# Mutating a nanobody against the flagellar protein FlbD

A phenylalanine on a β-strand sits in the middle of this site on FlbD, a flagellar protein from Micrococcales. Aliphatic side chains lie around it, with arginines and a serine nearby. The binder studied here was a nanobody of 125 residues. All structures and all shifts in binding came from computation, and none from experiment.

Target sequence: MIVLTRLNHSRFAVNPDLIERVQAAPDTTITLVDGATFVVTESMNKVIEEITDFRARVLATAAVLSRADDPQEER

Starting nanobody: QVQLQESGGGLVQPGGSLRLSCAASGFTFGLYIFGWFRQAPGKEREFVAASNPRIRSTNYADSVKGRFTISTDNAKNTVYLQMNSLNSGDTAVYYCAAERSPLIILLDEEDYEYWGQGTQVTVSS

Folding the sequences together gives this model.
Amino acid sequence: MIVLTRLNHSRFAVNPDLIERVQAAPDTTITLVDGATFVVTESMNKVIEEITDFRARVLATAAVLSRADDPQEER
Amino acid sequence: QVQLQESGGGLVQPGGSLRLSCAASGFTFGLYIFGWFRQAPGKEREFVAASNPRIRSTNYADSVKGRFTISTDNAKNTVYLQMNSLNSGDTAVYYCAAERSPLIILLDEEDYEYWGQGTQVTVSS
């Protein structure tokens, strides 16, 4: 999940897979797959960076776990 | 009508464990987020953990991550907080909270409408 901040300064965590679109005009608006919308203080580029960083960390962690141990051998 | 009642607090030694329960009557669990907050003497109430059962997602404060686990039992209409490796910094009144769920987790107390009365957890040195 990524953490975003509404204009009233309250924070929420959202799964990026549930974000349908991100728009800026001029405030950044997040639209979820259920149609709910949130206006956030983060710029659109910052939201994109947070999503990218989250997905990059997931991939990096999976790669480390796959390579960290010896392959299983069956006898 | 939505009602929340915490239980399971008490006195525990450092390194010990407790499991808090929150009985949640009048809820459809798929429609609500559940959170735990705590308030130590002389401090502001702070976020501990939250669960959105609809999207099966949880979030934890950094100070409790790896030690505390939030869970739900829909059949019993109950929210739990399993607290392990307790230390003196965990001494506080613990509150259960609920709010109607969007597809997010709410991290701040201002966003929760429904609150329990609180249960005291004391970690003695």

Residues are numbered sequentially along each chain, without an antibody numbering scheme. In the starting model, CDR3 made most of the contacts. Its L103, I104, I105 and L107 lay against largely nonpolar parts of the target, and the backbones of I105 and L107 hydrogen-bonded to the target strand at A13 and R11. The nanobody's D108 and D111 formed salt bridges with target R11 and R6, respectively. From CDR2, I55 touched target L18 and S57 touched target M1.

Each variant was built on the best design so far, called the baseline, and compared with it.

## L106→N

The CDR3 mutation L106→N was computed to be favorable. The leucine had only grazed target R6, R11 and F12, whereas the asparagine formed a hydrogen bond with R6. A polar amide can accept a hydrogen bond from arginine, so it probably made better use of this spot than a loosely seated hydrocarbon. The variant became the baseline.

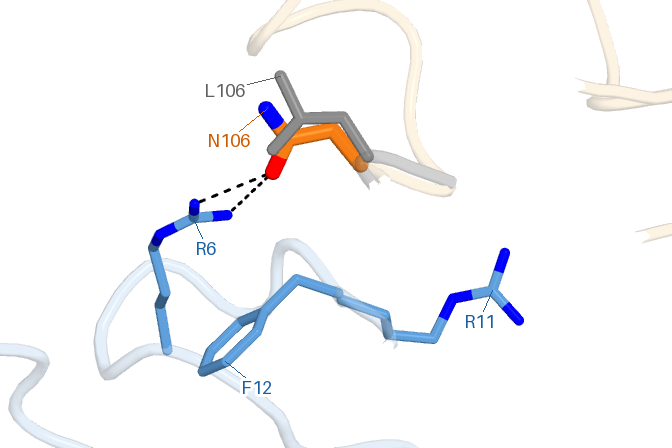
L106→N beside target R6, R11 and F12, with the old side chain in gray, the new one in orange and target residues in blue. In every panel, a dashed line is a polar contact in that particular model; the description keeps to bonds found in a majority of the models.

## L107→I

With L107→I, also in CDR3, computed binding went down sharply. The leucine had nestled against target V3, R11 and F12 while its backbone paired with that of R11. The isoleucine variant could not be placed on the target with confidence, leaving no new contacts to inspect. Isoleucine has the same atoms as leucine but branches at the β-carbon, next to the backbone, which may have suited this spot less well. L107 was retained.

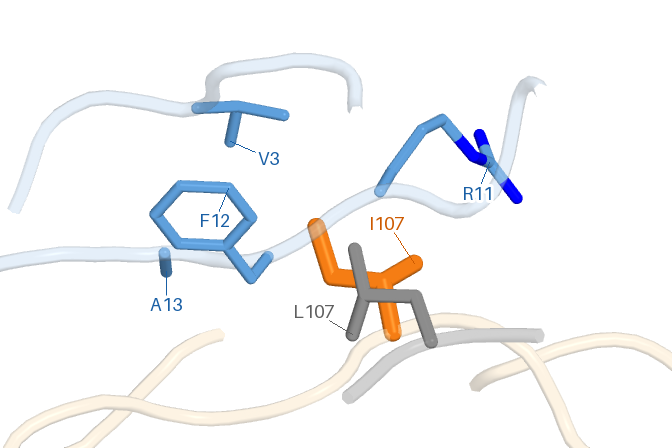
L107→I shown with target V3, R11, F12 and A13.

## S57→Y

S57→Y, in CDR2, was computed to be unfavorable. Both the serine and the tyrosine rested against target M1, so the much larger ring found no additional partner. The contacts did not reveal why it did worse, and the baseline kept its serine.

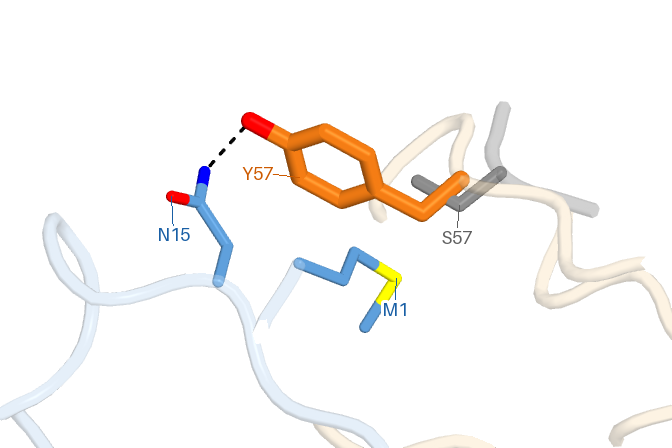
S57→Y shown with target M1 and N15.

## I105→L

Computed binding was essentially unchanged by I105→L. Like the isoleucine, the leucine in this CDR3 position touched target M1 and kept the backbone hydrogen bond with target A13. A main-chain bond does not directly involve the side chain, and either isomer can offer methionine a nonpolar surface. With nothing gained, the mutation was not adopted.

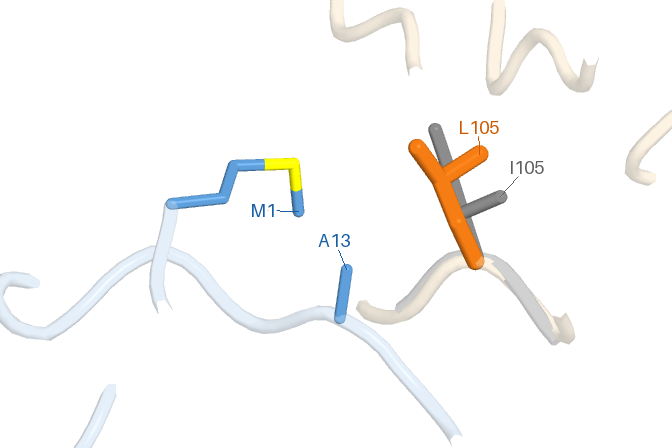
I105→L shown with target M1 and A13.

## I33→T/P53→S

The paired mutations I33→T/P53→S, in CDR1 and CDR2 respectively, sent computed binding up by a large margin. Neither position made steady contact with the target before or after, so the contacts offered no explanation. Both new side chains are small and carry a hydroxyl, and removing a proline frees the backbone, so the pair may have changed how the loops settled. Because they were introduced together, neither could be credited alone. Both joined N106 in the new baseline.

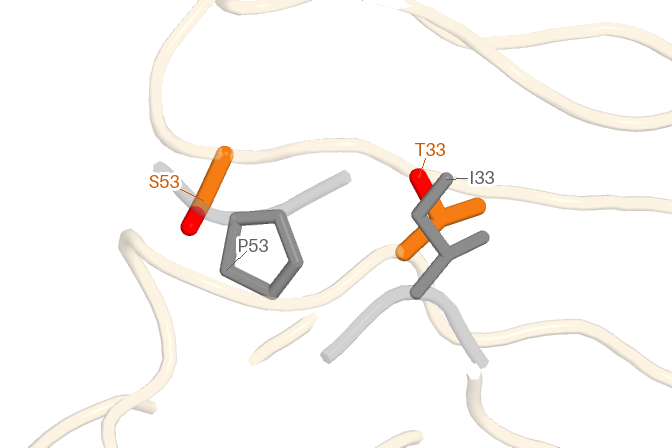
I33→T/P53→S, with no target residue close enough to be drawn.

## I104→W

I104→W, in CDR3, was computed to be strongly unfavorable. The isoleucine had sat in a hydrophobic patch formed by target F12, V14 and F38. Tryptophan touched those residues too and reached further, to target L32 and A36. Broader contact therefore did not mean better predicted binding. The rigid indole may have been too bulky to settle into a space that suited a compact aliphatic group. I104 stayed.

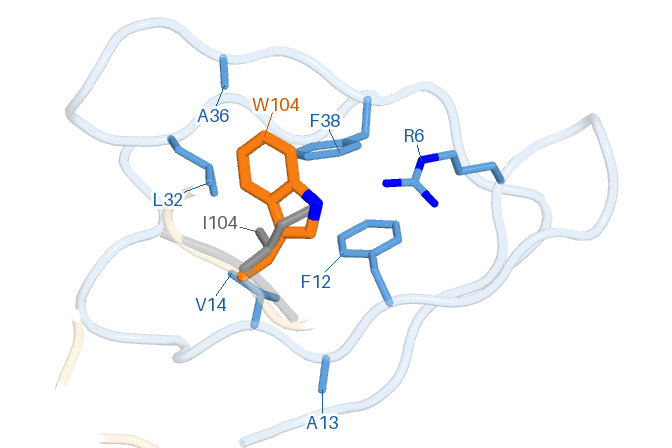
I104→W among target R6, F12, A13, V14, L32, A36 and F38.

## D111→T

Computed binding went down with D111→T. This CDR3 aspartate had formed a salt bridge with target R6 and a hydrogen bond with target S10, while the neutral threonine held no steady contact. Elsewhere, nanobody L103 lost touch with target L18, and nanobody E110 with target S10. The carboxylate probably helped hold the wider loop in place as well as pairing with the arginine. The variant was set aside.

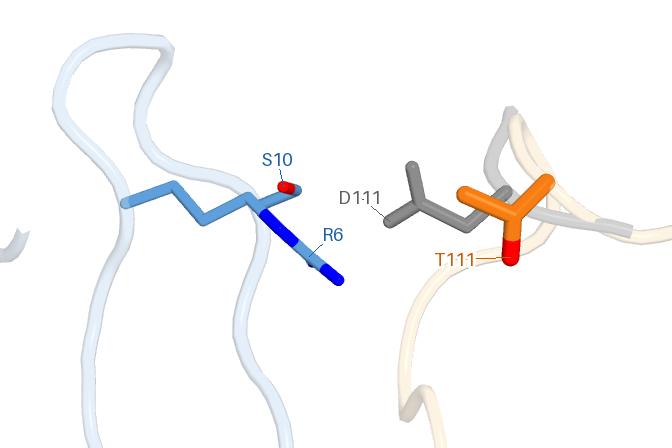
D111→T shown with target R6 and S10.

## N106→L

N106→L, which restored the starting residue, was computed to be highly unfavorable. The hydrogen bond with target R6 disappeared, and the leucine again merely brushed target R6, R11 and F12. The comparison showed that asparagine was still preferred once T33 and S53 were present, most likely because it gave the arginine a polar partner. N106 remained in the baseline.

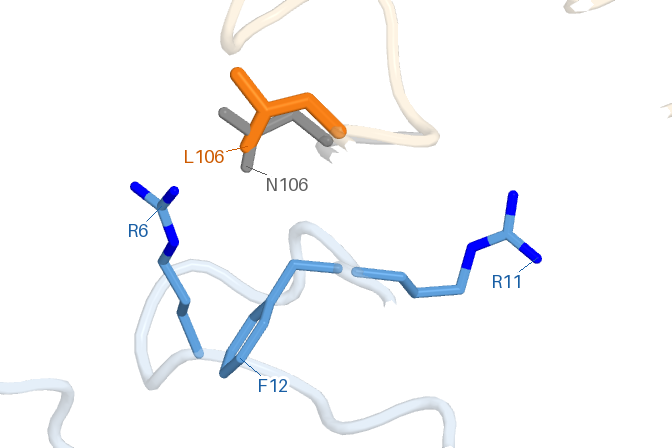
N106→L shown with target R6, R11 and F12.

## L107→V

L107→V brought computed binding far down. In place of the leucine's contacts with target V3, R11 and F12, there was no reliable model of the complex. Valine is β-branched like isoleucine and also shorter than leucine, so it may have lacked both the shape and the reach for this surface. The leucine was kept.

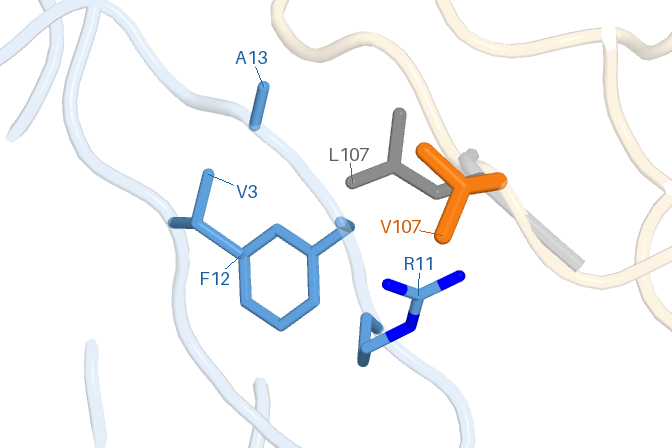
L107→V laid onto the earlier design's pose, with target V3, R11, F12 and A13.

## D108→E

Lengthening a CDR3 acid through D108→E was computed to be unfavorable. The aspartate had touched target S10, hydrogen-bonded to the backbone of target R11 and formed a salt bridge with its side chain. Glutamate preserved all of this and also lay against R11. Nanobody N59 gained a contact with target A13, while nanobody E110 lost its contact with S10. The extra methylene may have nudged the loop out of its preferred position, although these small changes left the cause uncertain. D108 was retained.

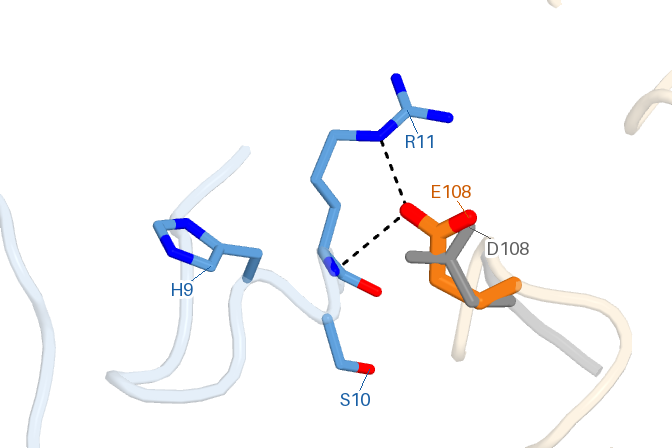
D108→E shown with target H9, S10 and R11.

## I105→L

Made on the baseline that now carried T33 and S53, I105→L lowered computed binding. The contact with target M1 and the backbone bond with target A13 again survived, so the contacts did not account for the drop. A swap that had been neutral in one background was unfavorable in another, and isoleucine stayed.

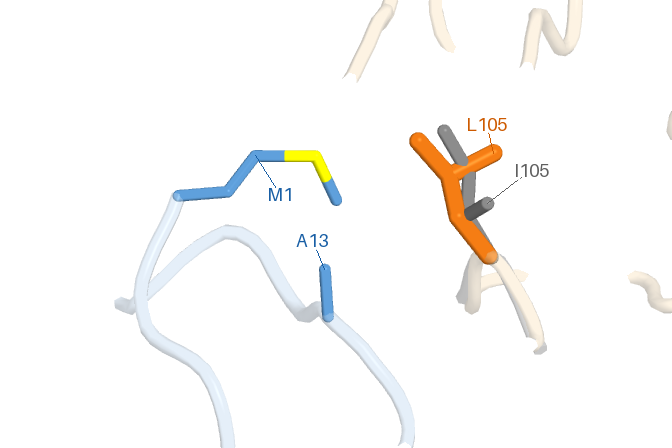
I105→L in the T33/S53 background, shown with target M1 and A13.

## D111→R

The charge reversal D111→R was computed to be unfavorable. The salt bridge with target R6 and the hydrogen bond with target S10 were gone, and the new arginine lay against R6, bringing positive charges together. Nanobody N59 picked up target A13, but nanobody L103 lost target L18. Arginines can stack on each other, yet that contact apparently could not replace the attraction of a carboxylate. The baseline was unchanged.

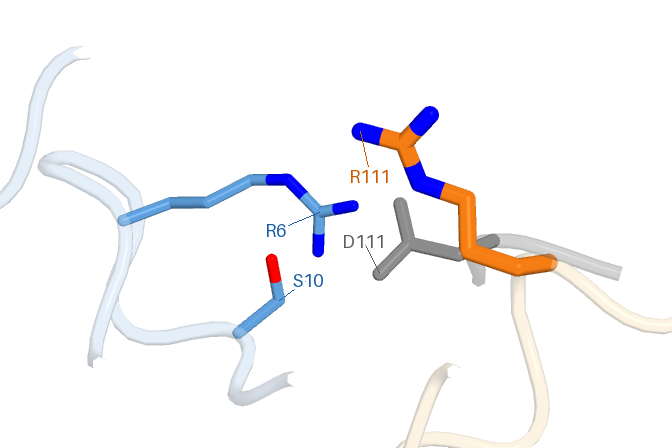
D111→R shown with target R6 and S10.

## D111→K

For D111→K, computed binding went down steeply. Lysine also gave up the aspartate's bonds and put a positive charge near target R6, this time without resting against it. In addition, nanobody D108 lost its salt bridge with target R11, and nanobody E110 lost its contact with target S10. That wider disruption may explain why lysine fared worse than threonine or arginine. D111 was kept.

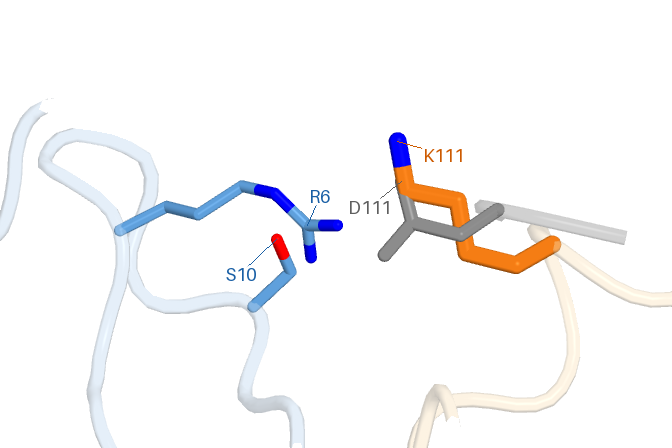
D111→K shown with target R6 and S10.

## E99→D

E99→D, near the start of CDR3, was computed to be favorable. Neither acid made steady contact with the target, so the gain could not be traced to the interface. The mutation kept the negative charge and shortened the side chain, which might have helped support the loop from within the nanobody. D99 was carried forward alongside T33, S53 and N106.

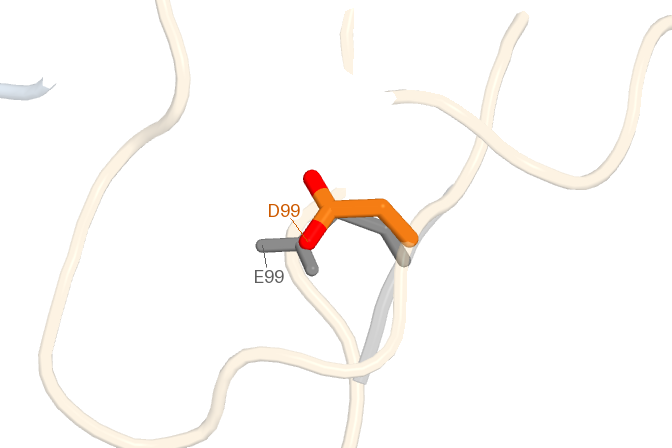
E99→D, with no target residue near enough to be drawn.

## L107→E

A large fall in computed binding followed L107→E. The leucine had covered target V3, R11 and F12, but the glutamate variant yielded no trustworthy placement on the target. An acid might seem a natural partner for R11, yet it would also put a charge against the nonpolar V3 and F12. As with the other replacements here, the loss of leucine's hydrophobic fit was a plausible cause. The variant was dropped.

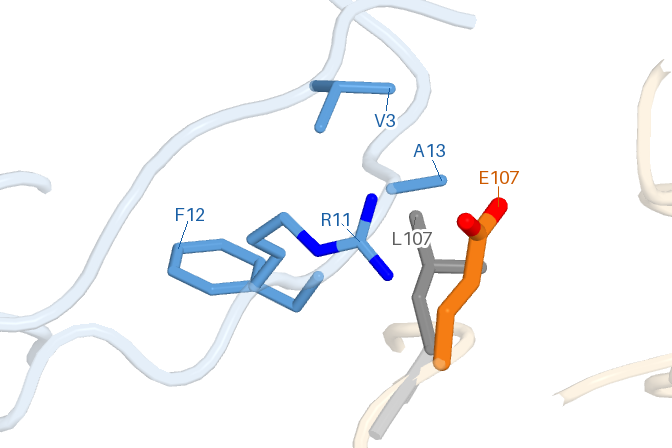
L107→E laid onto the earlier design's pose, with target V3, R11, F12 and A13.

## D108→E

On the baseline containing D99, D108→E was computed to be strongly unfavorable. Glutamate still touched target S10 and R11 and kept the salt bridge, but it lost the aspartate's hydrogen bond to the R11 backbone. Nanobody E110 again lost contact with S10. The longer acid had now done worse in both backgrounds, suggesting that reach mattered as well as charge, and the missing hydrogen bond may have deepened the loss here. Aspartate stayed.

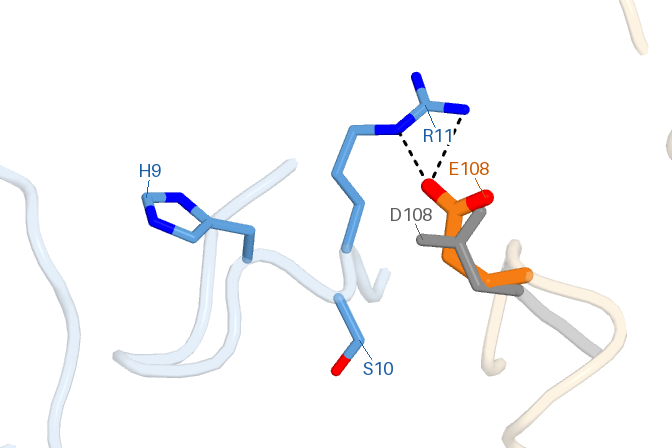
D108→E in the D99 background, shown with target H9, S10 and R11.

## L107→I

Computed binding went down when L107→I was made on the D99 baseline. This time the complex could be modelled, and isoleucine reproduced the leucine's contacts with target V3, R11 and F12, including the backbone bond with R11. The penalty was smaller than before, and the contacts alone did not explain it. A subtler mismatch in shape would fit the poor showing of both β-branched residues. L107 was retained.

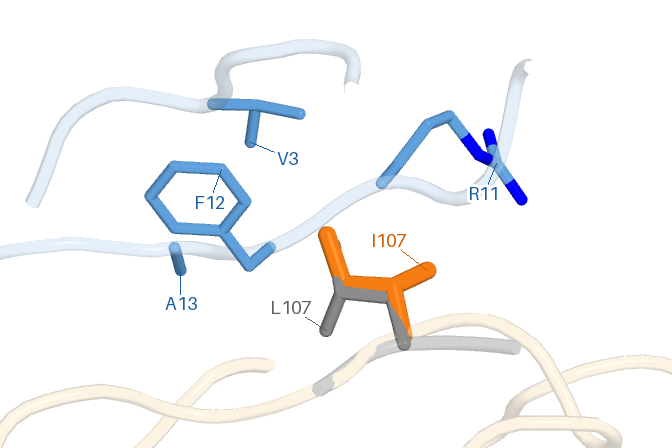
L107→I in the D99 background, shown with target V3, R11, F12 and A13.

## The final design

The best design carried I33→T/P53→S/E99→D/L106→N. Its computed binding was far above that of the starting nanobody, and its interface was predicted with confidence. Among the mutated residues, only N106 made steady contact with the target.

Final nanobody: QVQLQESGGGLVQPGGSLRLSCAASGFTFGLYTFGWFRQAPGKEREFVAASNSRIRSTNYADSVKGRFTISTDNAKNTVYLQMNSLNSGDTAVYYCAADRSPLIINLDEEDYEYWGQGTQVTVSS

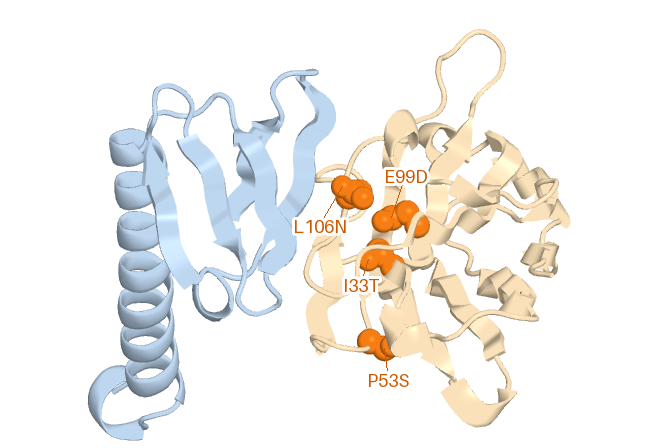
The whole final complex, with the target in pale blue, the nanobody in pale orange and the side chains that differ from the start as orange spheres.

## What FlbD wants from a binder

The predictions favored a CDR3 that paired its backbone with target R11 and A13 and presented aliphatic side chains of the right shape. Leucine was preferred at nanobody position 107, against target V3, R11 and F12. Isoleucine suited position 104, against target F12, V14 and F38, and was the safer choice at 105, beside target M1. Nanobody L103 covered target L18, L32 and D34, though it was never varied.

On the polar side, the models favored short side chains that complemented the target's arginines: N106 hydrogen-bonding to R6, D108 pairing with R11, and D111 engaging R6 and S10. They also favored D99 and the T33/S53 pair, for reasons the contacts did not show.

The predictions argued against extra bulk at nanobody positions 57 and 104, leucine at 106, β-branching or an acid at 107, a longer acid at 108, and a neutral or positive replacement at 111. In these models, even conservative swaps often cost binding, and touching more of FlbD was no substitute for fitting it well.